# A two-helix minibinder against a Bacillales GTP pyrophosphokinase

The target was a GTP pyrophosphokinase from Bacillales, or possibly one domain of it: MATLAKAIALAASAHEGQTDRGGSPYVFHPIRLMLRAVTGEEQIIAVLHDTIEDTSLTLEDLRKEGFSDSVVEAVDSLSRREEEDYDAFILRIKQNPLASRVKILDLLDNIEQTKKKKPSEKTHKRLDKYSRALDTLLT

The starting design was a 65-residue minibinder: NMTEKEVNRDSLRRFNRLFRRLLENGAAGGDDAARIDQQILDEMRDLLREHRRLYAARKRREAAQ

Backbone model:
């Protein structure tokens, strides 16, 4: 059975060398989400949520490591498809309750990080996108 | 005065130490495993807060140059 420590190890390895928009280690983003998550399963999903989209890690890799079907399905839901419209992506996430709870944490973190930057047209557009996605997931 | 790379390296080094403690605690198991895990997660939260403070201080210095 795969553990939270295993999930952290995979995420740290997969995101190695990646930085966020502000220049910090990218892996600190999924760790912040993990620290806010309520259940161990949500913590694991939060830690892994960007690994399929942003790294060479695959869903089959997660299954081989022993993560449950519910974890794998939630991470899959959180992974945007190539050329998927953002609003369609959020609606697809909404169909998976675990993925929805983790995406809410993701959106809250994104809003918090964006608000700490100097206001611009780009930051306003990002905040509008995040707020709209939150509204969808919360209704 | 720490550079962006030095701040990131320092924060990652500290994170890796905390992560190794999570692995060791998971392997040991003991009756206190959940409490020790929570202590380590609380330290991770403090580390991320400190990283942010160091990063903000560096950005202010770079903006002044």
């Amino acid at each position: 059975m795969a553990t939270l420590a295993k999930a952290i190890a995979l995420a740290a390895s997969a995101h190695e060398g990646q930085t966020d928009r502000g220049g910090s280690p990218y892996v600190f983003h999924p760790i912040r989400l993990m620290l806010r998550a309520v259940t161990g399963e949500e913590q694991i999903i939060a830690v892994l949520h960007d690994t399929i989209e942003d790294t060479s890690l695959t869903l089959e890799d997660l299954r081989k490591e022993g993560f449950s079907d519910s974890v794998v399905e939630a991470v899959d839901s959180l992974s945007r498809r190539e050329e998927e419209d953002y609003d369609a992506f959020i609606l697809r996430i909404k169909q998976n309750p675990l993925a929805s709870r983790v995406k809410i944490l993701d959106l809250l973190d994104n809003i918090e990080q964006t608000k700490k930057k100097k206001p611009s047209e780009k930051t306003h557009k990002r905040l509008d996108k995040y707020s709209r996605a939150l509204d969808t997931l919360l209704t | 005065n720490m550079t962006e790379k030095e701040v990131n390296r320092d924060s990652l080094r500290r994170f890796n130490r905390l992560f190794r403690r999570l692995l060791e605690n998971g392997a040991a198991g003991g009756d206190d495993a959940a409490r020790i895990d929570q202590q380590i997660l609380d330290e991770m939260r403090d580390l991320l807060r400190e990283h942010r403070r160091l990063y903000a201080a560096r950005k202010r210095r770079e903006a002044a140059q």

The site combined a largely nonpolar helical surface of the target (Ala5, Ile8, Ala9, Phe28, Ile31 and Leu35) with a loop running from Gly22 to Pro25. Both binder helices lay against it. All structures and binding changes described here were computed, and none was measured. Each mutant was made from the best design so far, the incumbent, and compared with it.

## The margins of the helical surface

In the second helix, R45W replaced an arginine that lay against target Leu35 and hydrogen-bonded to its backbone. Predicted binding was essentially unchanged, and the starting design remained the incumbent. The tryptophan touched target Leu35 and Arg36 without the hydrogen bond, while binder Leu48 lost contact with target Ile31 and Arg32. The gains and losses may have cancelled.

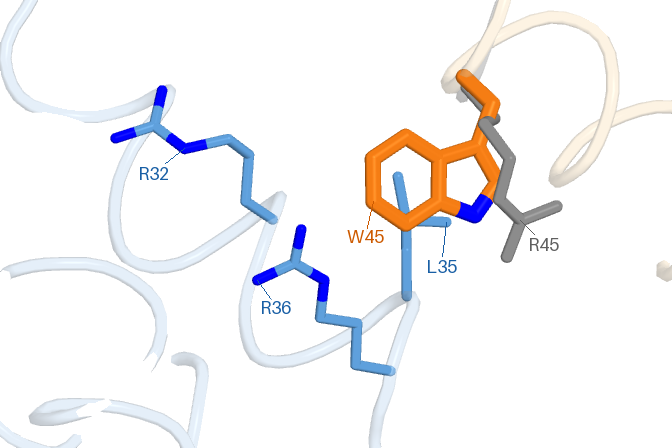
R45W beside target Arg32, Leu35 and Arg36, with the old side chain in gray, the new one in orange and target residues in blue. In every panel, a dashed line is a polar contact in that particular model; a bond that most other predictions lack is treated as absent in the text.

G26D added a side chain in the first helix, where glycine had made no steady contact with the target. The modelled interface improved greatly, and this mutant became the incumbent. Asp26 hydrogen-bonded to target Thr3 and rested against both Thr3 and Ala5, although binder Phe19 lost its contact with that alanine. The carboxylate probably supplied a polar anchor at the edge of the nonpolar surface.

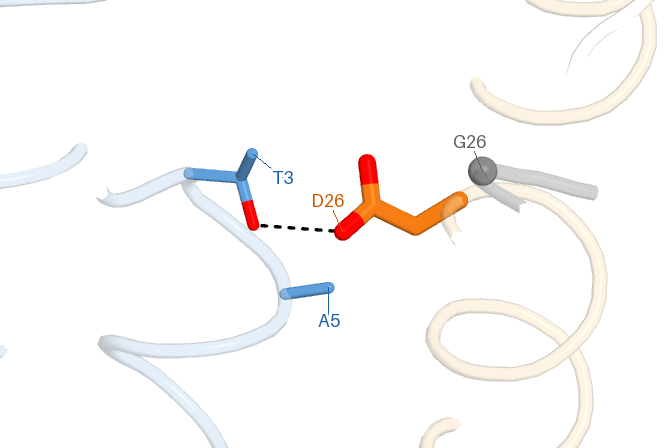
G26D with target Thr3 and Ala5.

## Around target Phe28 and Leu35

Binder His51 hydrogen-bonded to target Ser24 and lay against that serine and Phe28. Its mutation to leucine, H51L, gave a far poorer predicted binder, for which no reliable bound arrangement emerged. Leucine offered neither a flat ring nor polar atoms, and either might have mattered between a hydroxyl and an aromatic side chain.

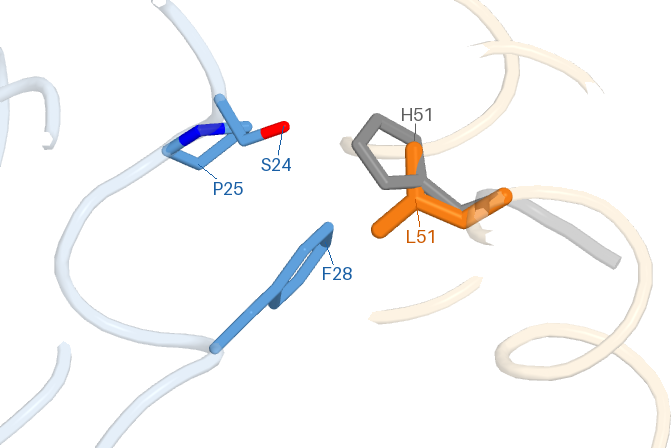
H51L laid onto the earlier design's pose, with target Ser24, Pro25 and Phe28.

L12K/D26L changed both the leucine covering target Pro25 and Phe28 and the aspartate bonded to target Thr3. The calculation strongly disfavored the pair and could not place the binder with confidence. A charge on a nonpolar patch and the loss of a polar anchor were both plausible causes, which this mutant could not separate.

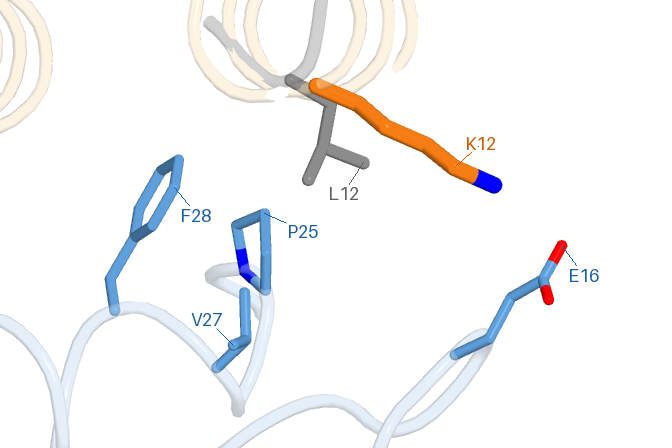
L12K superimposed on the earlier pose, with target Glu16, Pro25, Val27 and Phe28.

R45D reversed the charge of the residue bonded to the backbone of target Leu35. Predicted binding stayed about level, so arginine was retained. Asp45 still touched that leucine without the hydrogen bond, and binder His51 no longer packed against target Ser24. As with tryptophan, the result suggested that neither the positive charge nor the bond counted for much.

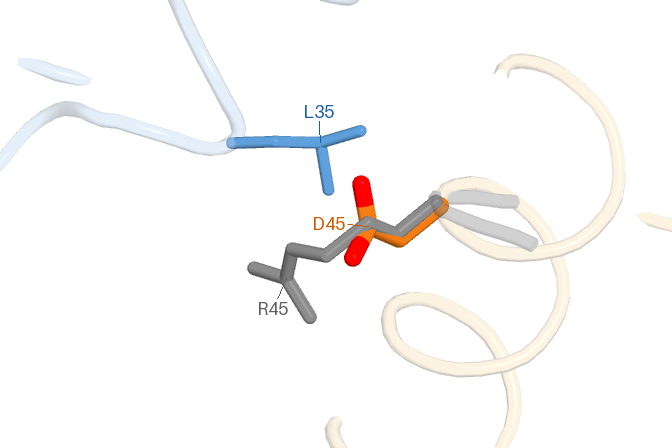
R45D next to target Leu35.

L23M/M44D altered a leucine in contact with target Ala5 and a methionine that only grazed target Met34 and Leu35. Predicted binding was much weaker, and the geometry of the complex became uncertain. Stripping water from Asp44 near nonpolar side chains may have been costly, but a contribution from Met23 could not be excluded.

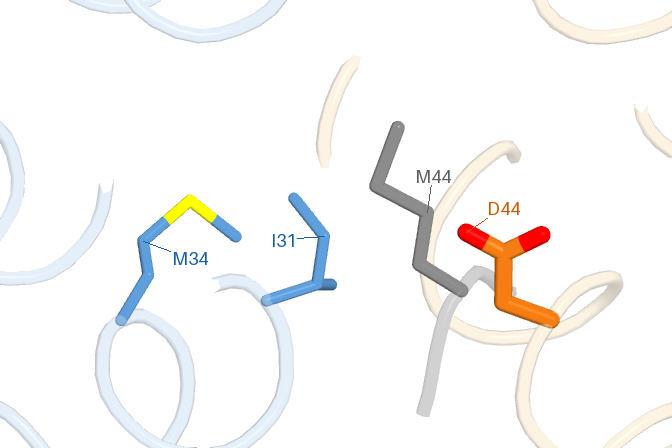
M44D laid onto the earlier pose, with target Ile31 and Met34.

F15W enlarged the aromatic ring that sat among target Ile8, Phe28 and Ile31. The modelled interface deteriorated sharply. Tryptophan reached the same residues, and the only loss was between binder Leu41 and target Met34, so the contacts did little to explain the size of the effect. The larger ring may have fitted the space poorly.

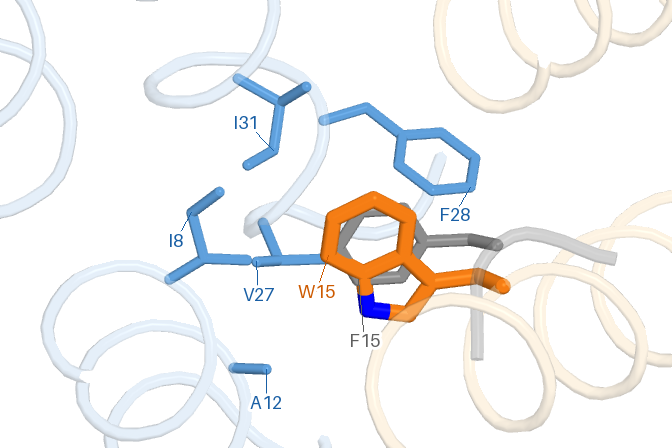
F15W among target Ile8, Ala12, Val27, Phe28 and Ile31.

S11I put isoleucine in place of a small serine that leaned on target Phe28. This mutant was a much poorer predicted binder and had no dependable docked position. Isoleucine branches at its β-carbon, and bulk so near the backbone may have strained the helix or crowded the target's ring.

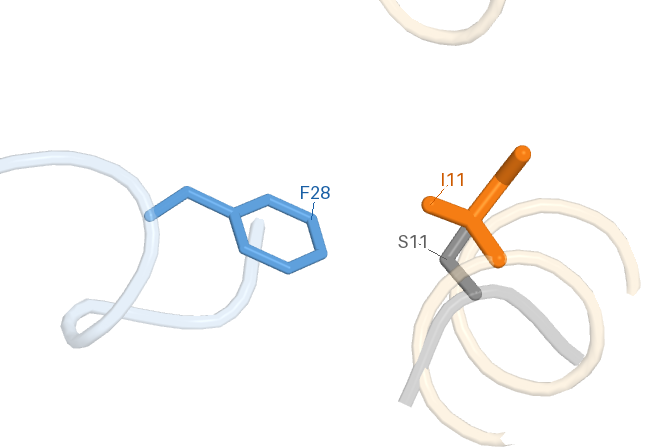
S11I beside target Phe28.

## The target's amino-terminal edge

D37Q exchanged a second-helix aspartate, which had no lasting target contact, for a longer, neutral amide. Predicted binding was stronger, and the mutation joined G26D in the incumbent. Gln37 just brushed target Leu4, while binder Leu41 lost contact with target Leu35. So faint a contact hardly explained the gain; removing a charge near nonpolar surface may have mattered more.

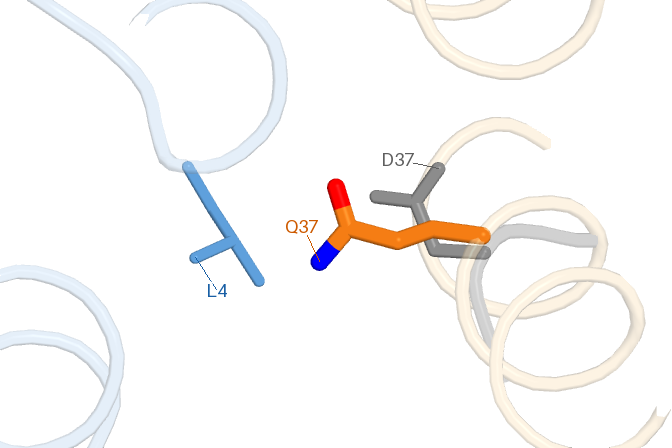
D37Q with target Leu4.

D26L, now made alone, replaced the aspartate that touched target Thr3 and Ala5 and hydrogen-bonded to the former. It was heavily disfavored by the calculation. Leucine kept only a packing contact with the threonine, and binder His51 stopped packing against target Ser24. Position 26 apparently needed polar character more than bulk. Because this mutation was so damaging by itself, the earlier double mutant said little about L12K.

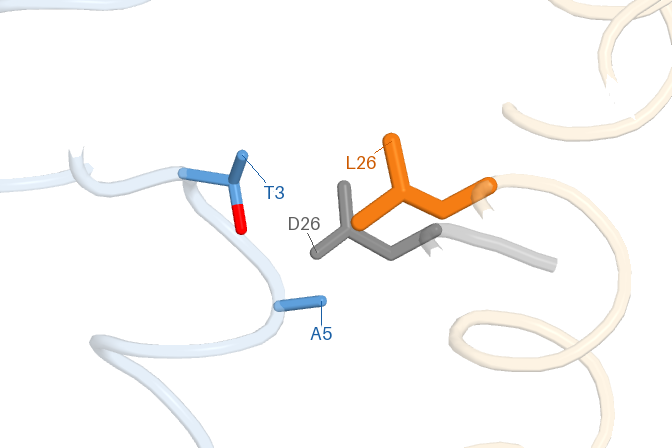
D26L with target Thr3 and Ala5.

## Target Lys116 and Ser24

R52S shortened an arginine that lay against target Lys116, with their positive charges close together. The modelled interface was neither better nor worse, and the incumbent stood. Ser52 hydrogen-bonded to the lysine, while binder His51 lost its packing against target Ser24. Any relief of repulsion may have been offset by serine's modest tendency to form helices.

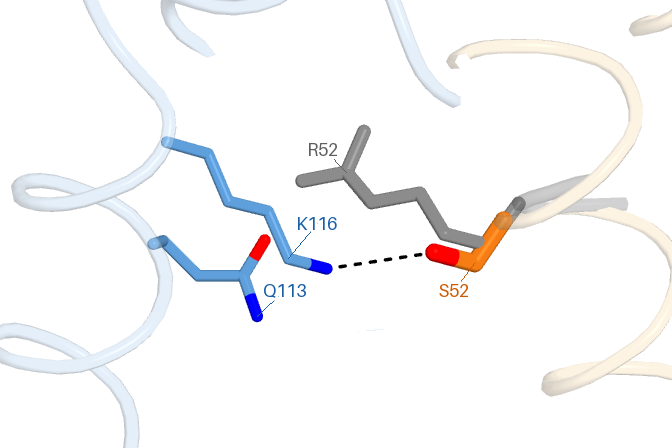
R52S near target Gln113 and Lys116.

H51I returned to the histidine that bridged target Ser24 and Phe28. Predicted binding was weaker. Ile51 kept only the contact with the phenylalanine, and new contacts from binder Glu4, Leu41 and Tyr55 to target Gly23, Leu35 and Ser24, respectively, did not compensate. Both aliphatic replacements had now fared worse, suggesting that this spot suited histidine's flat, polar ring.

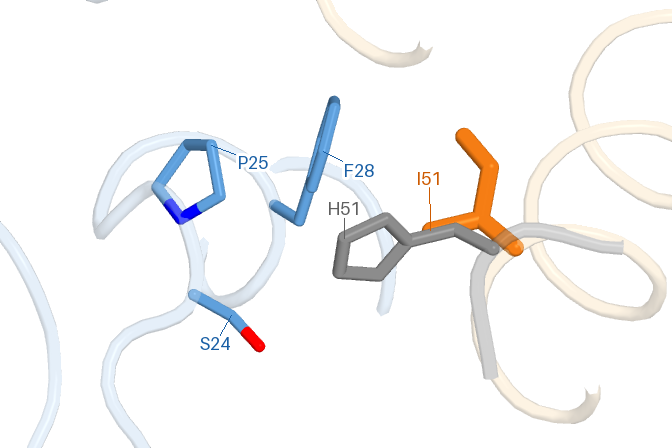
H51I with target Ser24, Pro25 and Phe28.

## The surface under the binder's first helix

F19L substituted leucine for a phenylalanine resting on target Ile8 and Ala9. The calculation favored this mutant, which became the incumbent. Leu19 kept both contacts, and binder Leu41 regained target Leu35. A smaller hydrophobic side chain probably let the binder's helices settle more comfortably on the surface.

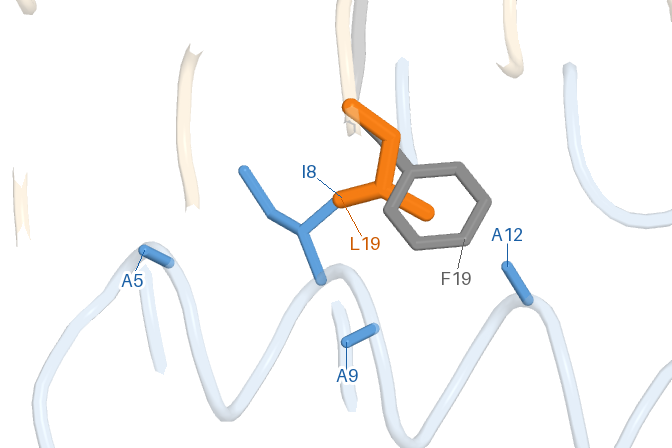
F19L among target Ala5, Ile8, Ala9 and Ala12.

L19D then placed a carboxylate where that leucine met target Ile8 and Ala9. Predicted binding became far weaker, with no trustworthy model of the complex. These hydrocarbon side chains could not replace the water around a charged group, so a smaller residue seemed useful only if it stayed nonpolar.

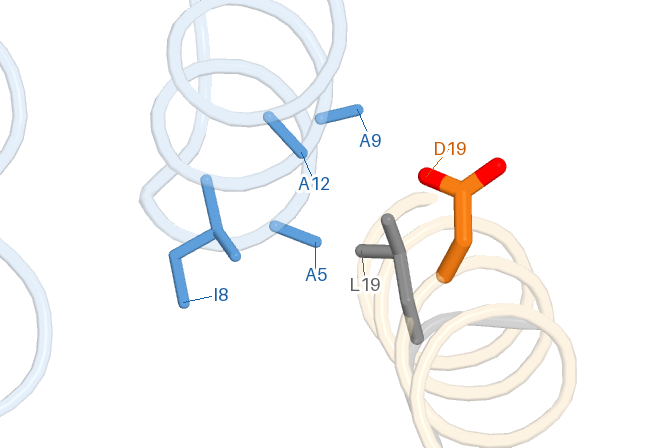
L19D superimposed on the earlier pose, with target Ala5, Ile8, Ala9 and Ala12.

S11L revisited the serine beside target Phe28. The calculation showed no clear preference, and serine stayed. Leu11 touched the same ring, with no changes elsewhere. Since leucine and isoleucine are isomers, the contrast with S11I pointed to branching more than size, although the two were tested in different incumbents.

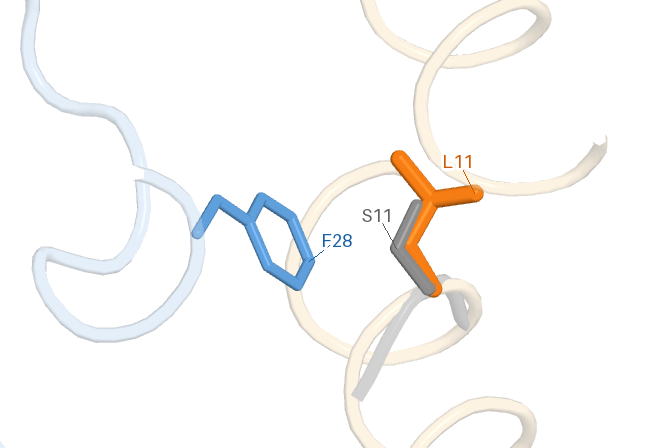
S11L beside target Phe28.

S11A/D26E removed the hydroxyl next to target Phe28 and lengthened the acidic side chain on target Thr3 and Ala5. The result was a comparable predicted binder and was not carried forward. Ala11 still met the ring, and Glu26 kept the bond to the threonine but no longer touched the alanine. Both mutations seemed tolerable, unless opposite effects had cancelled. Binder His51 also lost its hydrogen bond to target Ser24, suggesting that this bond alone did not account for the histidine's value.

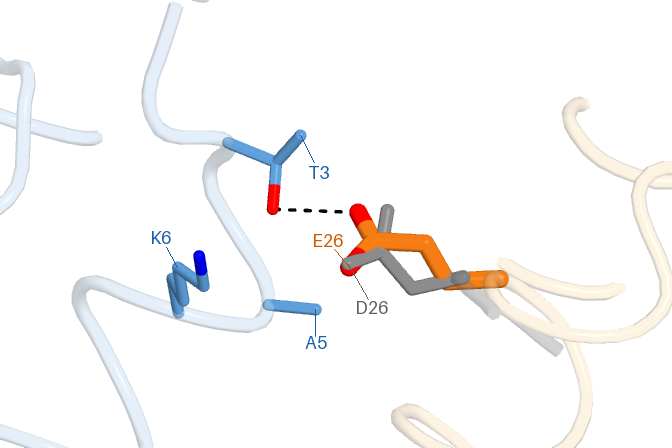
D26E with target Thr3, Ala5 and Lys6.

F15D swapped the ring lying against target Phe28 and Ile31 for a short acidic side chain. The modelled interface deteriorated severely, and the binder could not be positioned reliably. The mutation probably both emptied a central hydrophobic space and put a charge into it. Taken with F15W, this implied a need for nonpolar character and a particular size.

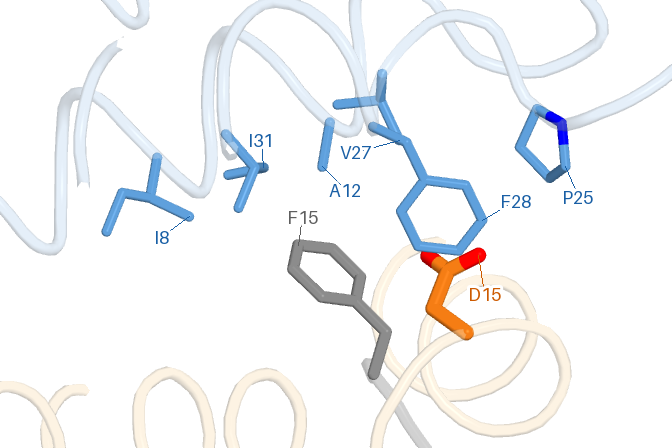
F15D among target Ile8, Ala12, Pro25, Val27, Phe28 and Ile31.

## The glycine loop and the basic rim

Q37A/Y55F trimmed the glutamine that skimmed target Leu4 and removed the hydroxyl from a tyrosine hydrogen-bonded to the backbone of target Gly22 and Gly23. This was a poorer predicted binder. Phe55 still covered both glycines but bonded to neither, Ala37 made no steady contact, and binder Leu41 lost target Leu35. The missing hydrogen bonds were a plausible cause, though neither mutation was tested alone.

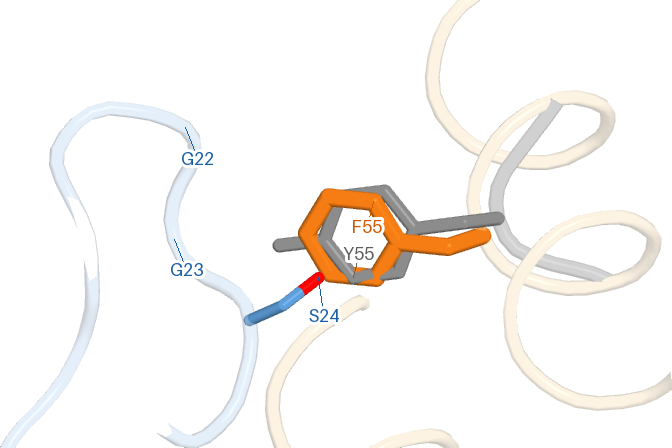
Y55F with target Gly22, Gly23 and Ser24.

R52A/R58A removed two arginines: Arg52 touched target Lys116 and lay near the like charge of target Arg32, whereas Arg58 had no persistent partner on the target. The modelled interface improved, and both mutations were kept. Ala52 scarcely reached the lysine, and binder Lys59 gained a hydrogen bond to the backbone of target Gly22. Reduced repulsion and alanine's preference for helices may both have helped. R52S had removed the same charge at position 52 without benefit, however, and neither alanine could be credited separately.

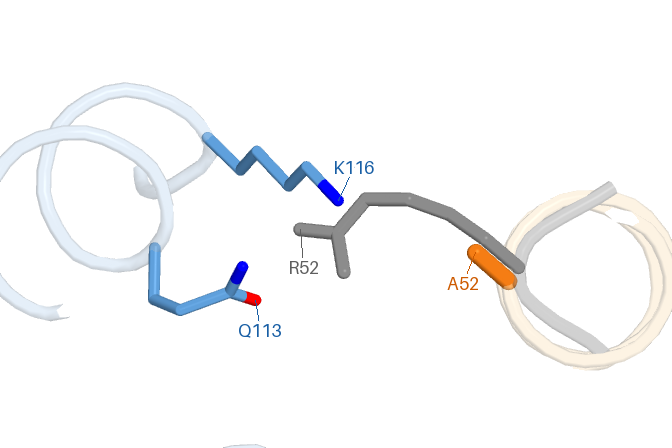
R52A near target Gln113 and Lys116.

## The interface as a whole

The best design carried F19L/G26D/D37Q/R52A/R58A. It was a far better predicted binder than the start, and its interface was modelled with confidence.

Its sequence was: NMTEKEVNRDSLRRFNRLLRRLLENDAAGGDDAARIQQQILDEMRDLLREHARLYAAAKRREAAQ

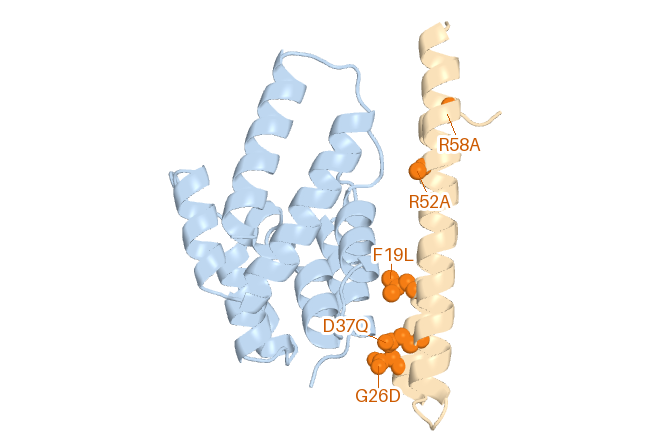
The final complex, with the target in pale blue, the binder in pale orange and side chains that differ from the start as orange spheres.

The predictions favored a closely fitted nonpolar center. Binder position 15 did best with phenylalanine against target Phe28 and Ile31, and position 19 with leucine against target Ile8 and Ala9. Binder leucines 12, 22, 23, 41 and 48 completed this surface, although none was varied alone.

Around that center, the calculation favored side chains able to form hydrogen bonds: aspartate, or perhaps glutamate, at 26 for target Thr3, histidine at 51 between target Ser24 and Phe28, and probably tyrosine at 55 for the backbone of the target's loop. It also preferred neutral glutamine to aspartate at 37, and a pair of alanines to the arginines at 52 and 58. Position 45 accepted very different residues, and position 11 accommodated serine, leucine and apparently alanine.

The changes to avoid, according to the predictions, were aspartate at 15 or 19, tryptophan at 15, β-branched isoleucine at 11, aliphatic replacements for Asp26 or His51, and the L23M/M44D and Q37A/Y55F combinations.